# Design review: a minibinder against a Sesamum retrotransposon gag domain-containing protein

Target sequence: MADELPANCRKPAVTEYDGTTDPQEHLSRFENATLLHRYMDEIKCRIFVTTFSGTAQQWFNQLPTGAIGSFQEFRSLFLCQFANSRIKKTRA

Starting binder sequence: MKEFFESYSGRQLQIVLVEITIVLKKRVSSKYRTDVINADLDMLDAVMEGDIDEIVDLFERFVKKYGVDAEKVLRRAKKRAEKEMNS

Structure prediction before any mutation:
């Protein structure tokens, strides 16, 4: 049963986010998984996008170039988009 | 493989690892994408600690476990990262 992994390798695994589950829970898992080191915002945003699939990936692909200037801004956009996933976005 | 990772600075290596993840996601079955994500996070931690040997070990274990062509993944990720660094 011993896999030789240190105890610090037992942090919660990050799952894919496809737009159908609780976005706050996904964000919290991701932030916990990235707490060990202080990543540059550009990199952290890119890492976060690697967790996307389905509707979340489609949403990211539709964002205008340069729409995101920081991870804080990106998390706000993400939460806004998927906290209201049952309601179509009304921004024109 | 070690020479590939040693050729990049810490910032460049972070960009390269993100691109490796994007390439790996396309080359593994969708049921293993969680494993790709978490392997990338482990490799990024190793980058932040300057442990190139751990990066190589993690990458080699992953590609062997999932039967992915390591050279092809690194070649495609390098091309993707160069666009990012040069644009």
């Amino acid at each position: 049963m011993a896999d030789e992994l240190p105890a610090n390798c037992r942090k919660p695994a990050v799952t894919e986010y496809d737009g159908t589950t609780d976005p706050q829970e996904h964000l919290s898992r991701f932030e916990n998984a990235t707490l060990l080191h202080r990543y540059m915002d550009e990199i952290k945003c890119r890492i976060f996008v690697t967790t996307f699939s389905g509707t979340a990936q489609q949403w990211f692909n539709q964002l205008p170039t340069g729409a995101i200037g920081s991870f804080q801004e990106f998390r706000s956009l993400f939460l806004c988009q998927f906290a209201n996933s049952r309601i179509k976005k009304t921004r024109a | 493989m070690k020479e590939f990772f040693e050729s990049y600075s810490g910032r460049q290596l972070q960009i390269v690892l993100v691109e490796i993840t994007i390439v790996l996601k396309k080359r593994v079955s969708s049921k293993y994408r969680t494993d790709v994500i978490n392997a990338d996070l482990d490799m990024l931690d190793a980058v932040m600690e300057g442990d190139i040997d751990e990066i190589v070990d993690l990458f080699e274990r992953f590609v062997k476990k999932y039967g992915v062509d390591a050279e092809k993944v690194l070649r495609r990720a390098k091309k993707r990262a160069e666009k990012e660094m040069n644009s």

Every structure and every effect on binding described here was computed, not measured.

## Candidate 1

With Q14V, D42P and E84A engineered in, the binder was predicted to be a far looser partner than the starting design. Its Gln14 had rested against target Ile43, and its Glu84 had formed a salt bridge with target Arg46. The variant could not be placed reliably. Proline may have disrupted binder helix 3, but the lost charge pair was also suspect.

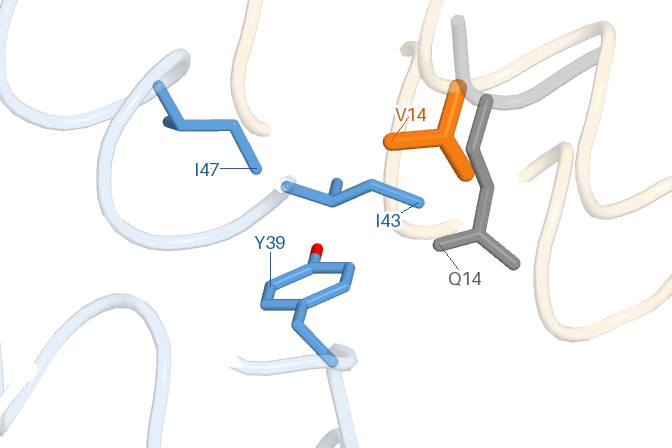
Q14V near target Tyr39, Ile43 and Ile47, with the old side chain gray, the new one orange and target residues blue. These views use one predicted model apiece and draw its polar contacts as dashes; the text counts only contacts that most of the models share.

## Candidate 2

Q14L with T34D was a predicted improvement, and this candidate became the incumbent. Binder Leu14 kept the contact with target Ile43 and added Tyr39, a nonpolar pairing suited to leucine. Where threonine had only grazed the target, binder Asp34 lay against target Thr15 and hydrogen-bonded to the Glu16 backbone, despite their like charges. Target Glu16 also switched its salt bridge from binder Arg33 to Lys25. Either edit could have supplied the gain.

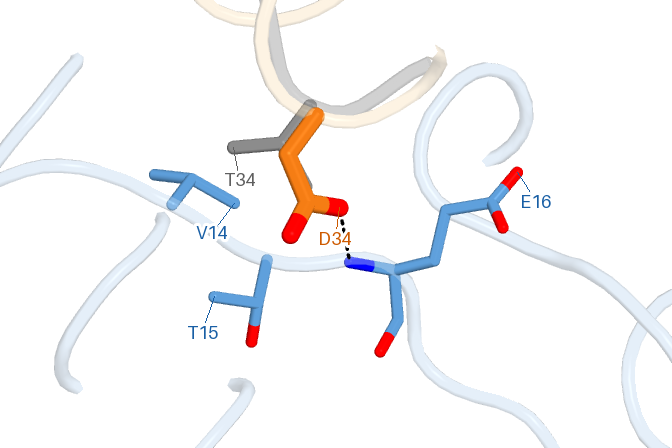
T34D beside target Val14, Thr15 and Glu16.

## Candidate 3

Introducing K25F and M48N gave far looser modelled binding, with no dependable pose. Binder Lys25 had paired with target Glu16 and hydrogen-bonded to the backbone of Thr50 and Phe52, neither of which phenylalanine can do. Binder Met48 had covered target His37 and Tyr39, rings that a short, polar asparagine probably suited less well.

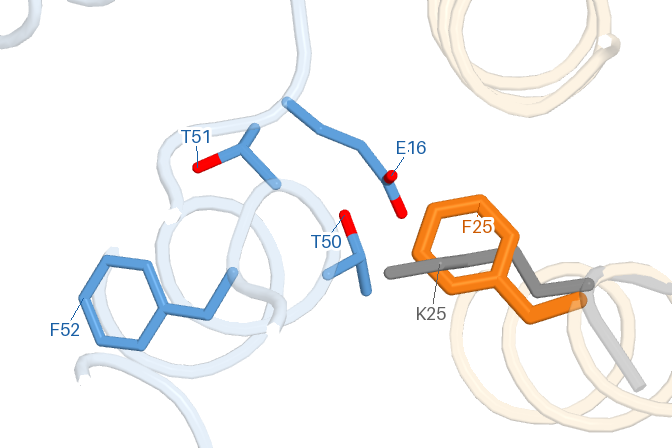
K25F overlaid on the incumbent's pose, with target Glu16, Thr50 and Phe52.

## Candidate 4

Carrying A39F and E84L, the binder was predicted to bind far worse than the incumbent, and its placement became uncertain. Binder Ala39 had made no consistent contact, whereas Glu84 had paired with target Arg46. As in candidate 1, losing that salt bridge was a plausible cause, though neither candidate isolated it.

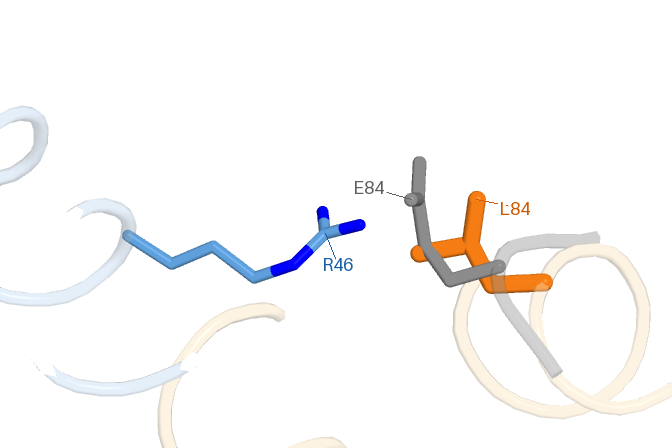
E84L overlaid on the incumbent's pose, with target Arg46.

## Candidate 5

Once the binder acquired D42E and E49H, the complex was computed to be far less stable. Binder Asp42 had formed a salt bridge with target Lys11, and binder Glu49 a hydrogen bond with target His37. The edits may have upset these polar pairings, but no trustworthy structure emerged to show how.

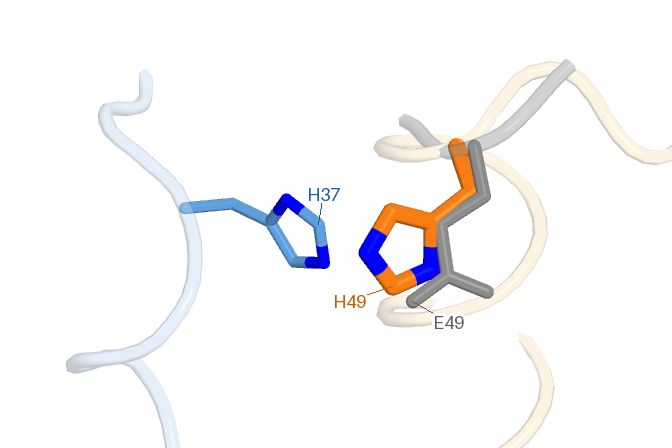
E49H overlaid on the incumbent's pose, with target His37.

## Candidate 6

Engineering in L14Y, D34Y and L44N made the binder a far looser predicted partner, without a settled position. Its Leu14 and Leu44 had together covered target Tyr39, Ile43 and Ile47. A bulkier ring and a polar amide may have spoiled that nonpolar fit, while D34Y removed the carboxylate that had engaged the target's Glu16 backbone.

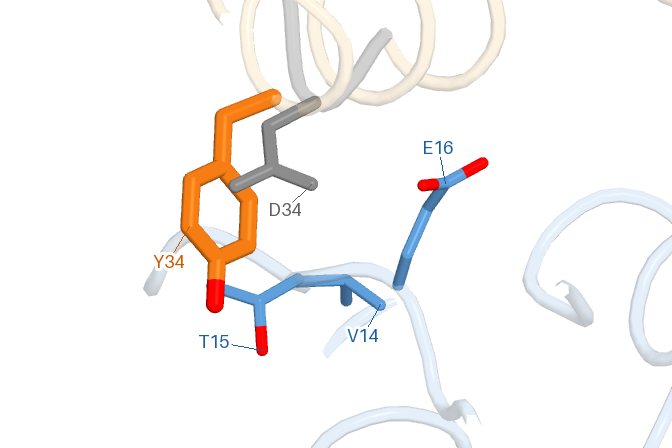
D34Y overlaid on the incumbent's pose, with target Val14, Thr15 and Glu16.

## Candidate 7

L41F with M48A was predicted to be a wash, so the incumbent stayed. Binder Leu41 had touched target Val14, and phenylalanine also reached Phe30, Ala33, Ile47 and Thr51. However, binder Ala48 kept target His37 but lost Tyr39, and binder Asn38 lost its hold on target Ala13 and Val14. Gains and losses may have cancelled.

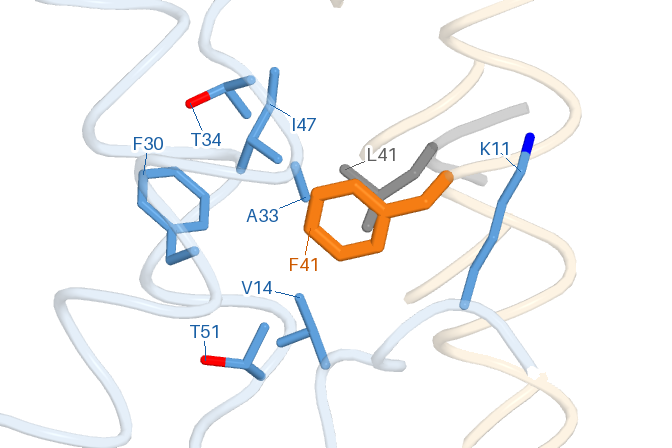
L41F among target Val14, Phe30, Ala33, Ile47 and Thr51.

## Candidate 8

Introducing I15L and D34Q led to far looser predicted binding and no credible docking. Binder Ile15 had leaned on target Ile43, where leucine's different branching may have fitted poorly. Binder Gln34, longer than aspartate and neutral, may also have missed the hydrogen bond to the target's Glu16 backbone.

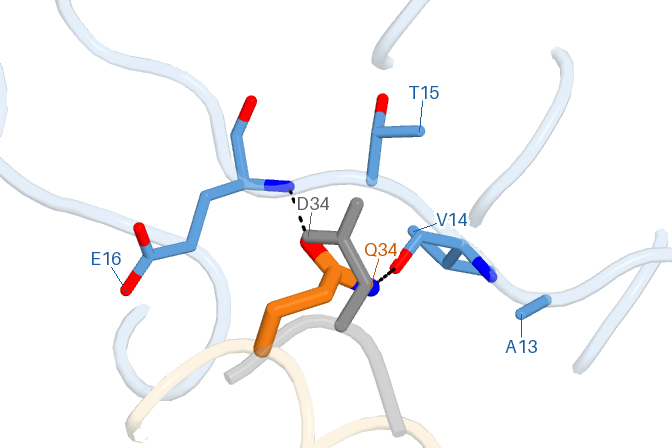
D34Q beside target Ala13, Val14, Thr15 and Glu16.

## Candidate 9

Carrying T21A, K31E and E49D, the binder was predicted to bind better than the incumbent, and all three edits were kept. The contacts did not explain the gain. The shorter binder Ala21 and Asp49 only brushed target Thr50 and His37, respectively, and binder position 31 had no lasting contact before or after.

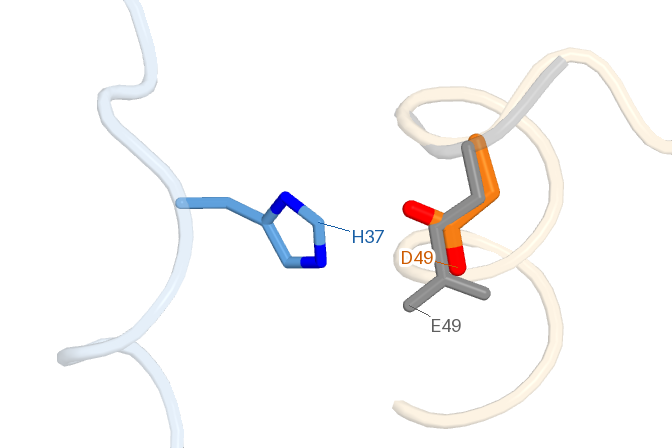
E49D beside target His37.

## Candidate 10

With A21L and R33F, the modelled complex was far less stable and its geometry uncertain. Binder Ala21 had sat just within reach of target Thr50, so leucine may have crowded it. Binder Arg33 had lain along target Glu16, an acidic neighbour probably better matched by arginine than by phenylalanine.

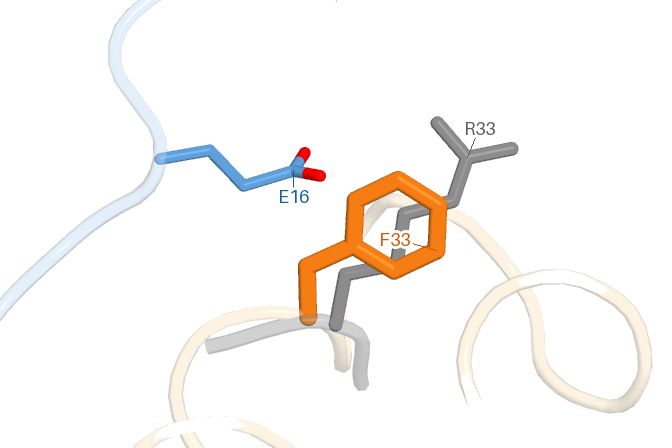
R33F overlaid on the incumbent's pose, with target Glu16.

## Candidate 11

Building in N38D and L44W gave the target a far looser predicted partner that could not be positioned with confidence. Binder Asn38 had hydrogen-bonded to the target's Val14 backbone, and aspartate lacks its donor group. Tryptophan may have been too large where binder Leu44 had met target Tyr39 and Ile47.

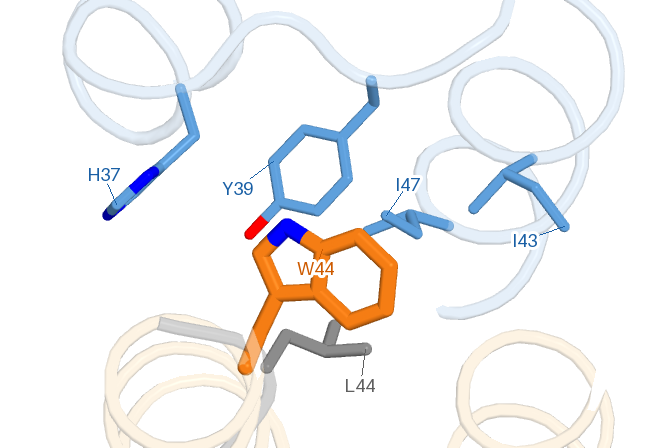
L44W overlaid on the incumbent's pose, with target Tyr39, Ile43 and Ile47.

## Candidate 12

I22H with L41G was a large predicted setback, leaving no reliable pose. Binder Ile22 had only skimmed target Thr50, while binder Leu41 had pressed against target Val14. Glycine removed that side chain and may also have loosened helix 3, though histidine's share of the loss was unknown.

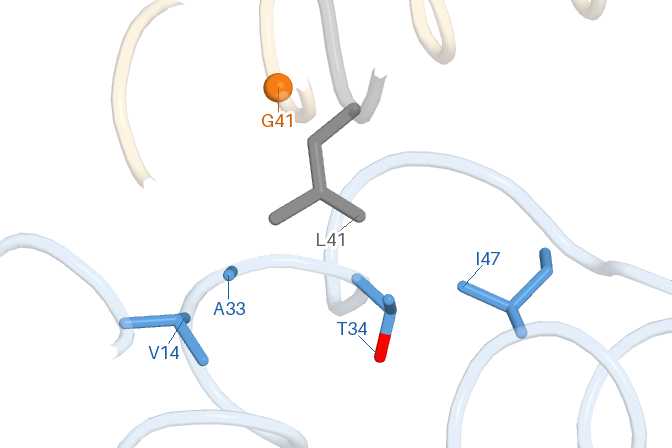
L41G overlaid on the incumbent's pose, with target Val14, Ala33 and Ile47.

## Candidate 13

Introducing L14M, N38Q and L41F produced looser computed binding. Binder Met14 retained target Tyr39 and Ile43, and binder Phe41 again made broader contacts. However, binder Gln38 lost the hydrogen bond to the target's Val14 backbone, and binder Leu44 left target Tyr39. Those losses apparently outweighed any benefit from the ring.

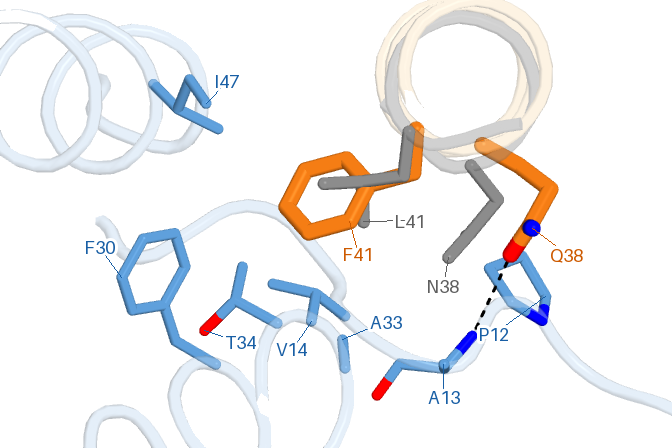
L41F and N38Q near target Pro12, Ala13, Val14 and Phe30.

## Candidate 14

Carrying L14M, I37V and L41N, the binder was expected to bind far worse than the incumbent, and no convincing arrangement emerged. Its Ile37 had contacted target Val14, Glu16 and Thr51, and its Leu41 had shared Val14. Shortening one and making the other polar plausibly eroded the nonpolar cover there.

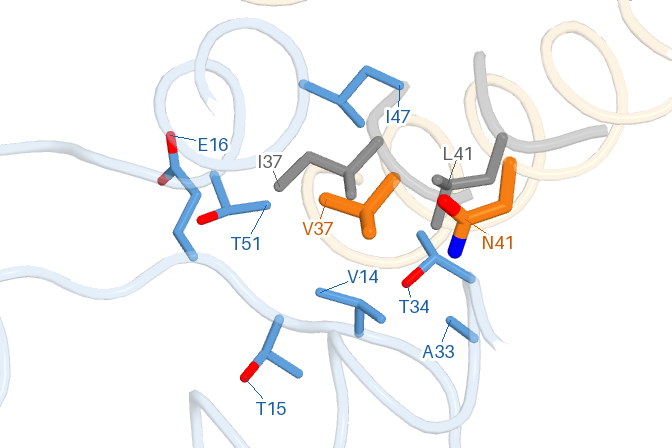
I37V and L41N overlaid on the incumbent's pose, with target Val14, Glu16 and Thr51.

## Candidate 15

After the binder acquired E19Q and L41F, the predicted complex was far less stable. Binder Phe41 reached target Val14, Phe30, Ala33, Thr34 and Ile47, while binder position 19 lost a marginal contact with target Arg46. These contacts hardly explained so large a drop, although neutralizing the glutamate may have removed a longer-range attraction to that arginine.

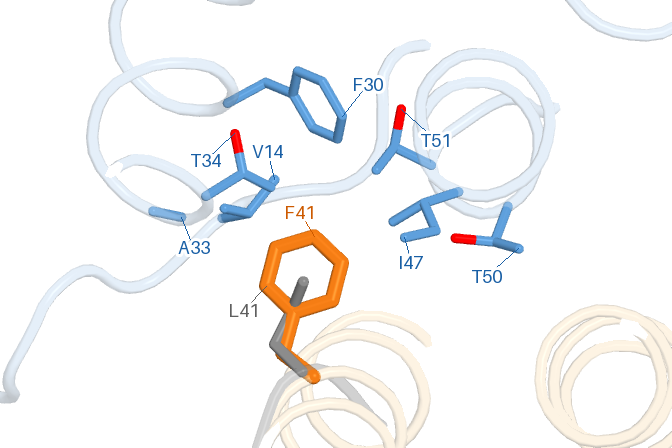
L41F among target Val14, Phe30, Ala33, Thr34 and Ile47.

## Candidate 16

With N38M and D40Y engineered in, the binder was modelled as a far looser partner with no clear placement. Methionine could not reproduce the hydrogen bond from binder Asn38 to the target's Val14 backbone. Binder Asp40 had scarcely reached target Thr50, and tyrosine may have added unwelcome bulk.

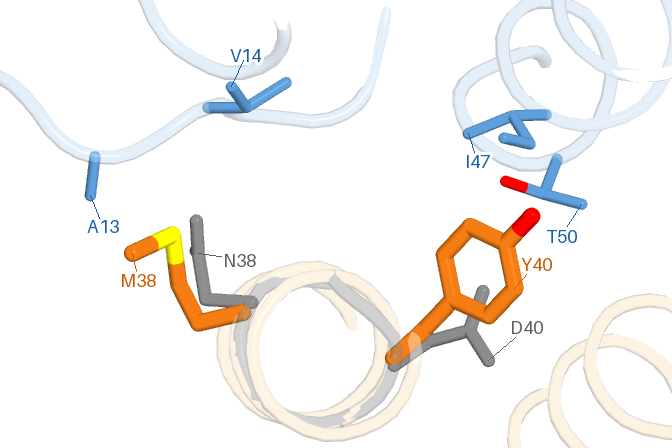
N38M and D40Y overlaid on the incumbent's pose, with target Ala13, Val14 and Thr50.

## Candidate 17

R11Y, L14I and L44V together were a large computed setback. Binder Tyr11 kept target Met40 and added Ile43, but traded arginine's salt bridge with target Glu42 for a hydrogen bond. Binder Ile14 lost target Tyr39, and binder Val44 lost target Ile47, suggesting that these beta-branched side chains lacked leucine's reach.

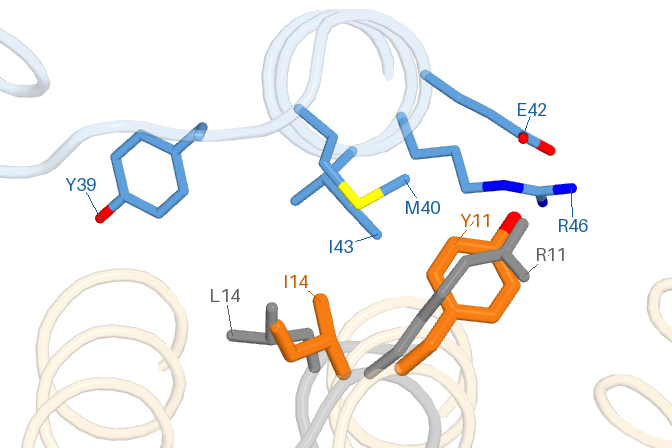
R11Y and L14I near target Tyr39, Met40, Glu42 and Ile43.

## Candidate 18

Introducing K25D and L41Q gave far looser predicted binding and an unresolved pose. Aspartate put a negative charge where binder Lys25 had engaged target Glu16 and the backbone of Thr50 and Phe52, probably turning attraction into repulsion. Glutamine placed a polar group where binder Leu41 had met target Val14.

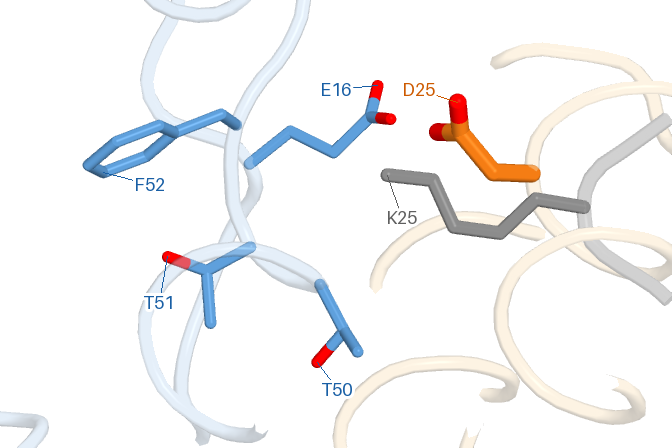
K25D overlaid on the incumbent's pose, with target Glu16, Thr50 and Phe52.

## Candidate 19

Carrying V18I and V47A, the binder was predicted to bind better than the incumbent and replaced it. Binder Ile18 met target Arg46 and Ile47 as valine had, perhaps filling the space more fully, while binder position 47 still made no consistent contact. Elsewhere, binder Asn38 gained contact with target Pro12 and a hydrogen bond to the Ala13 backbone, although binder Arg11 came close to the like-charged target Arg46. Neither edit was tested alone.

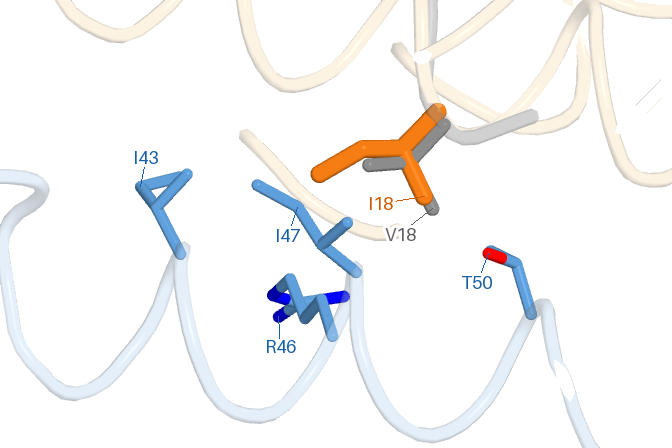
V18I near target Ile43, Arg46, Ile47 and Thr50.

## The resulting design

Candidate 19 was the best overall, with predicted binding far better than the starting design's. It carried Q14L, V18I, T21A, K31E, T34D, V47A and E49D.

Final binder sequence: MKEFFESYSGRQLLIVLIEIAIVLKKRVSSEYRDDVINADLDMLDAAMDGDIDEIVDLFERFVKKYGVDAEKVLRRAKKRAEKEMNS

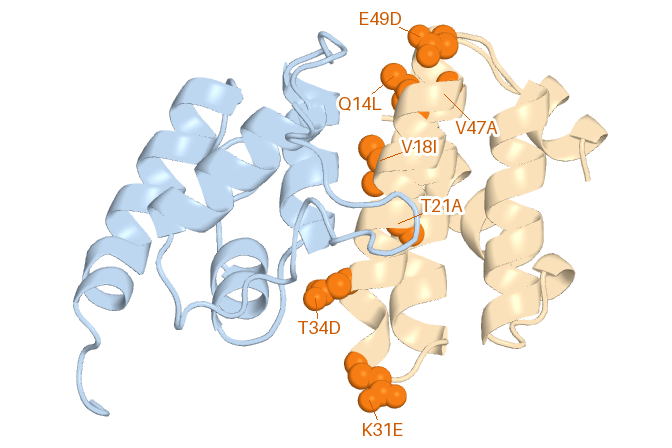
The final complex, with the target pale blue, the binder pale orange and side chains that differ from the start as orange spheres.

## What this target wants from a binder

Every candidate combined edits, so preferences at single positions remained inferences. The predictions favored medium-sized nonpolar side chains on binder helices 2 and 3. Binder Leu14, Ile18, Leu44 and Met48 covered the target surface around His37, Tyr39, Ile43 and Ile47, while binder Ile37 and Leu41 covered target Val14.

They also favored hydrogen bonds to exposed target backbone: binder Lys25 to target Thr50 and Phe52, binder Asp34 to target Glu16, and binder Asn38 to target Ala13 and Val14. Binder Arg11, Lys25, Asp42 and Glu84 formed salt bridges with target Glu42, Glu16, Arg10 and Arg46, respectively, and binder Asp45 and Asp49 hydrogen-bonded to target His37.

The predictions disfavored candidates that replaced binder Lys25, Asp34, Asn38 or Glu84, changed the size or polarity of Leu44, put glycine or a polar residue at position 41, or introduced proline into helix 3. Phenylalanine at binder position 41 consistently touched more of the target, yet no candidate carrying it improved predicted binding.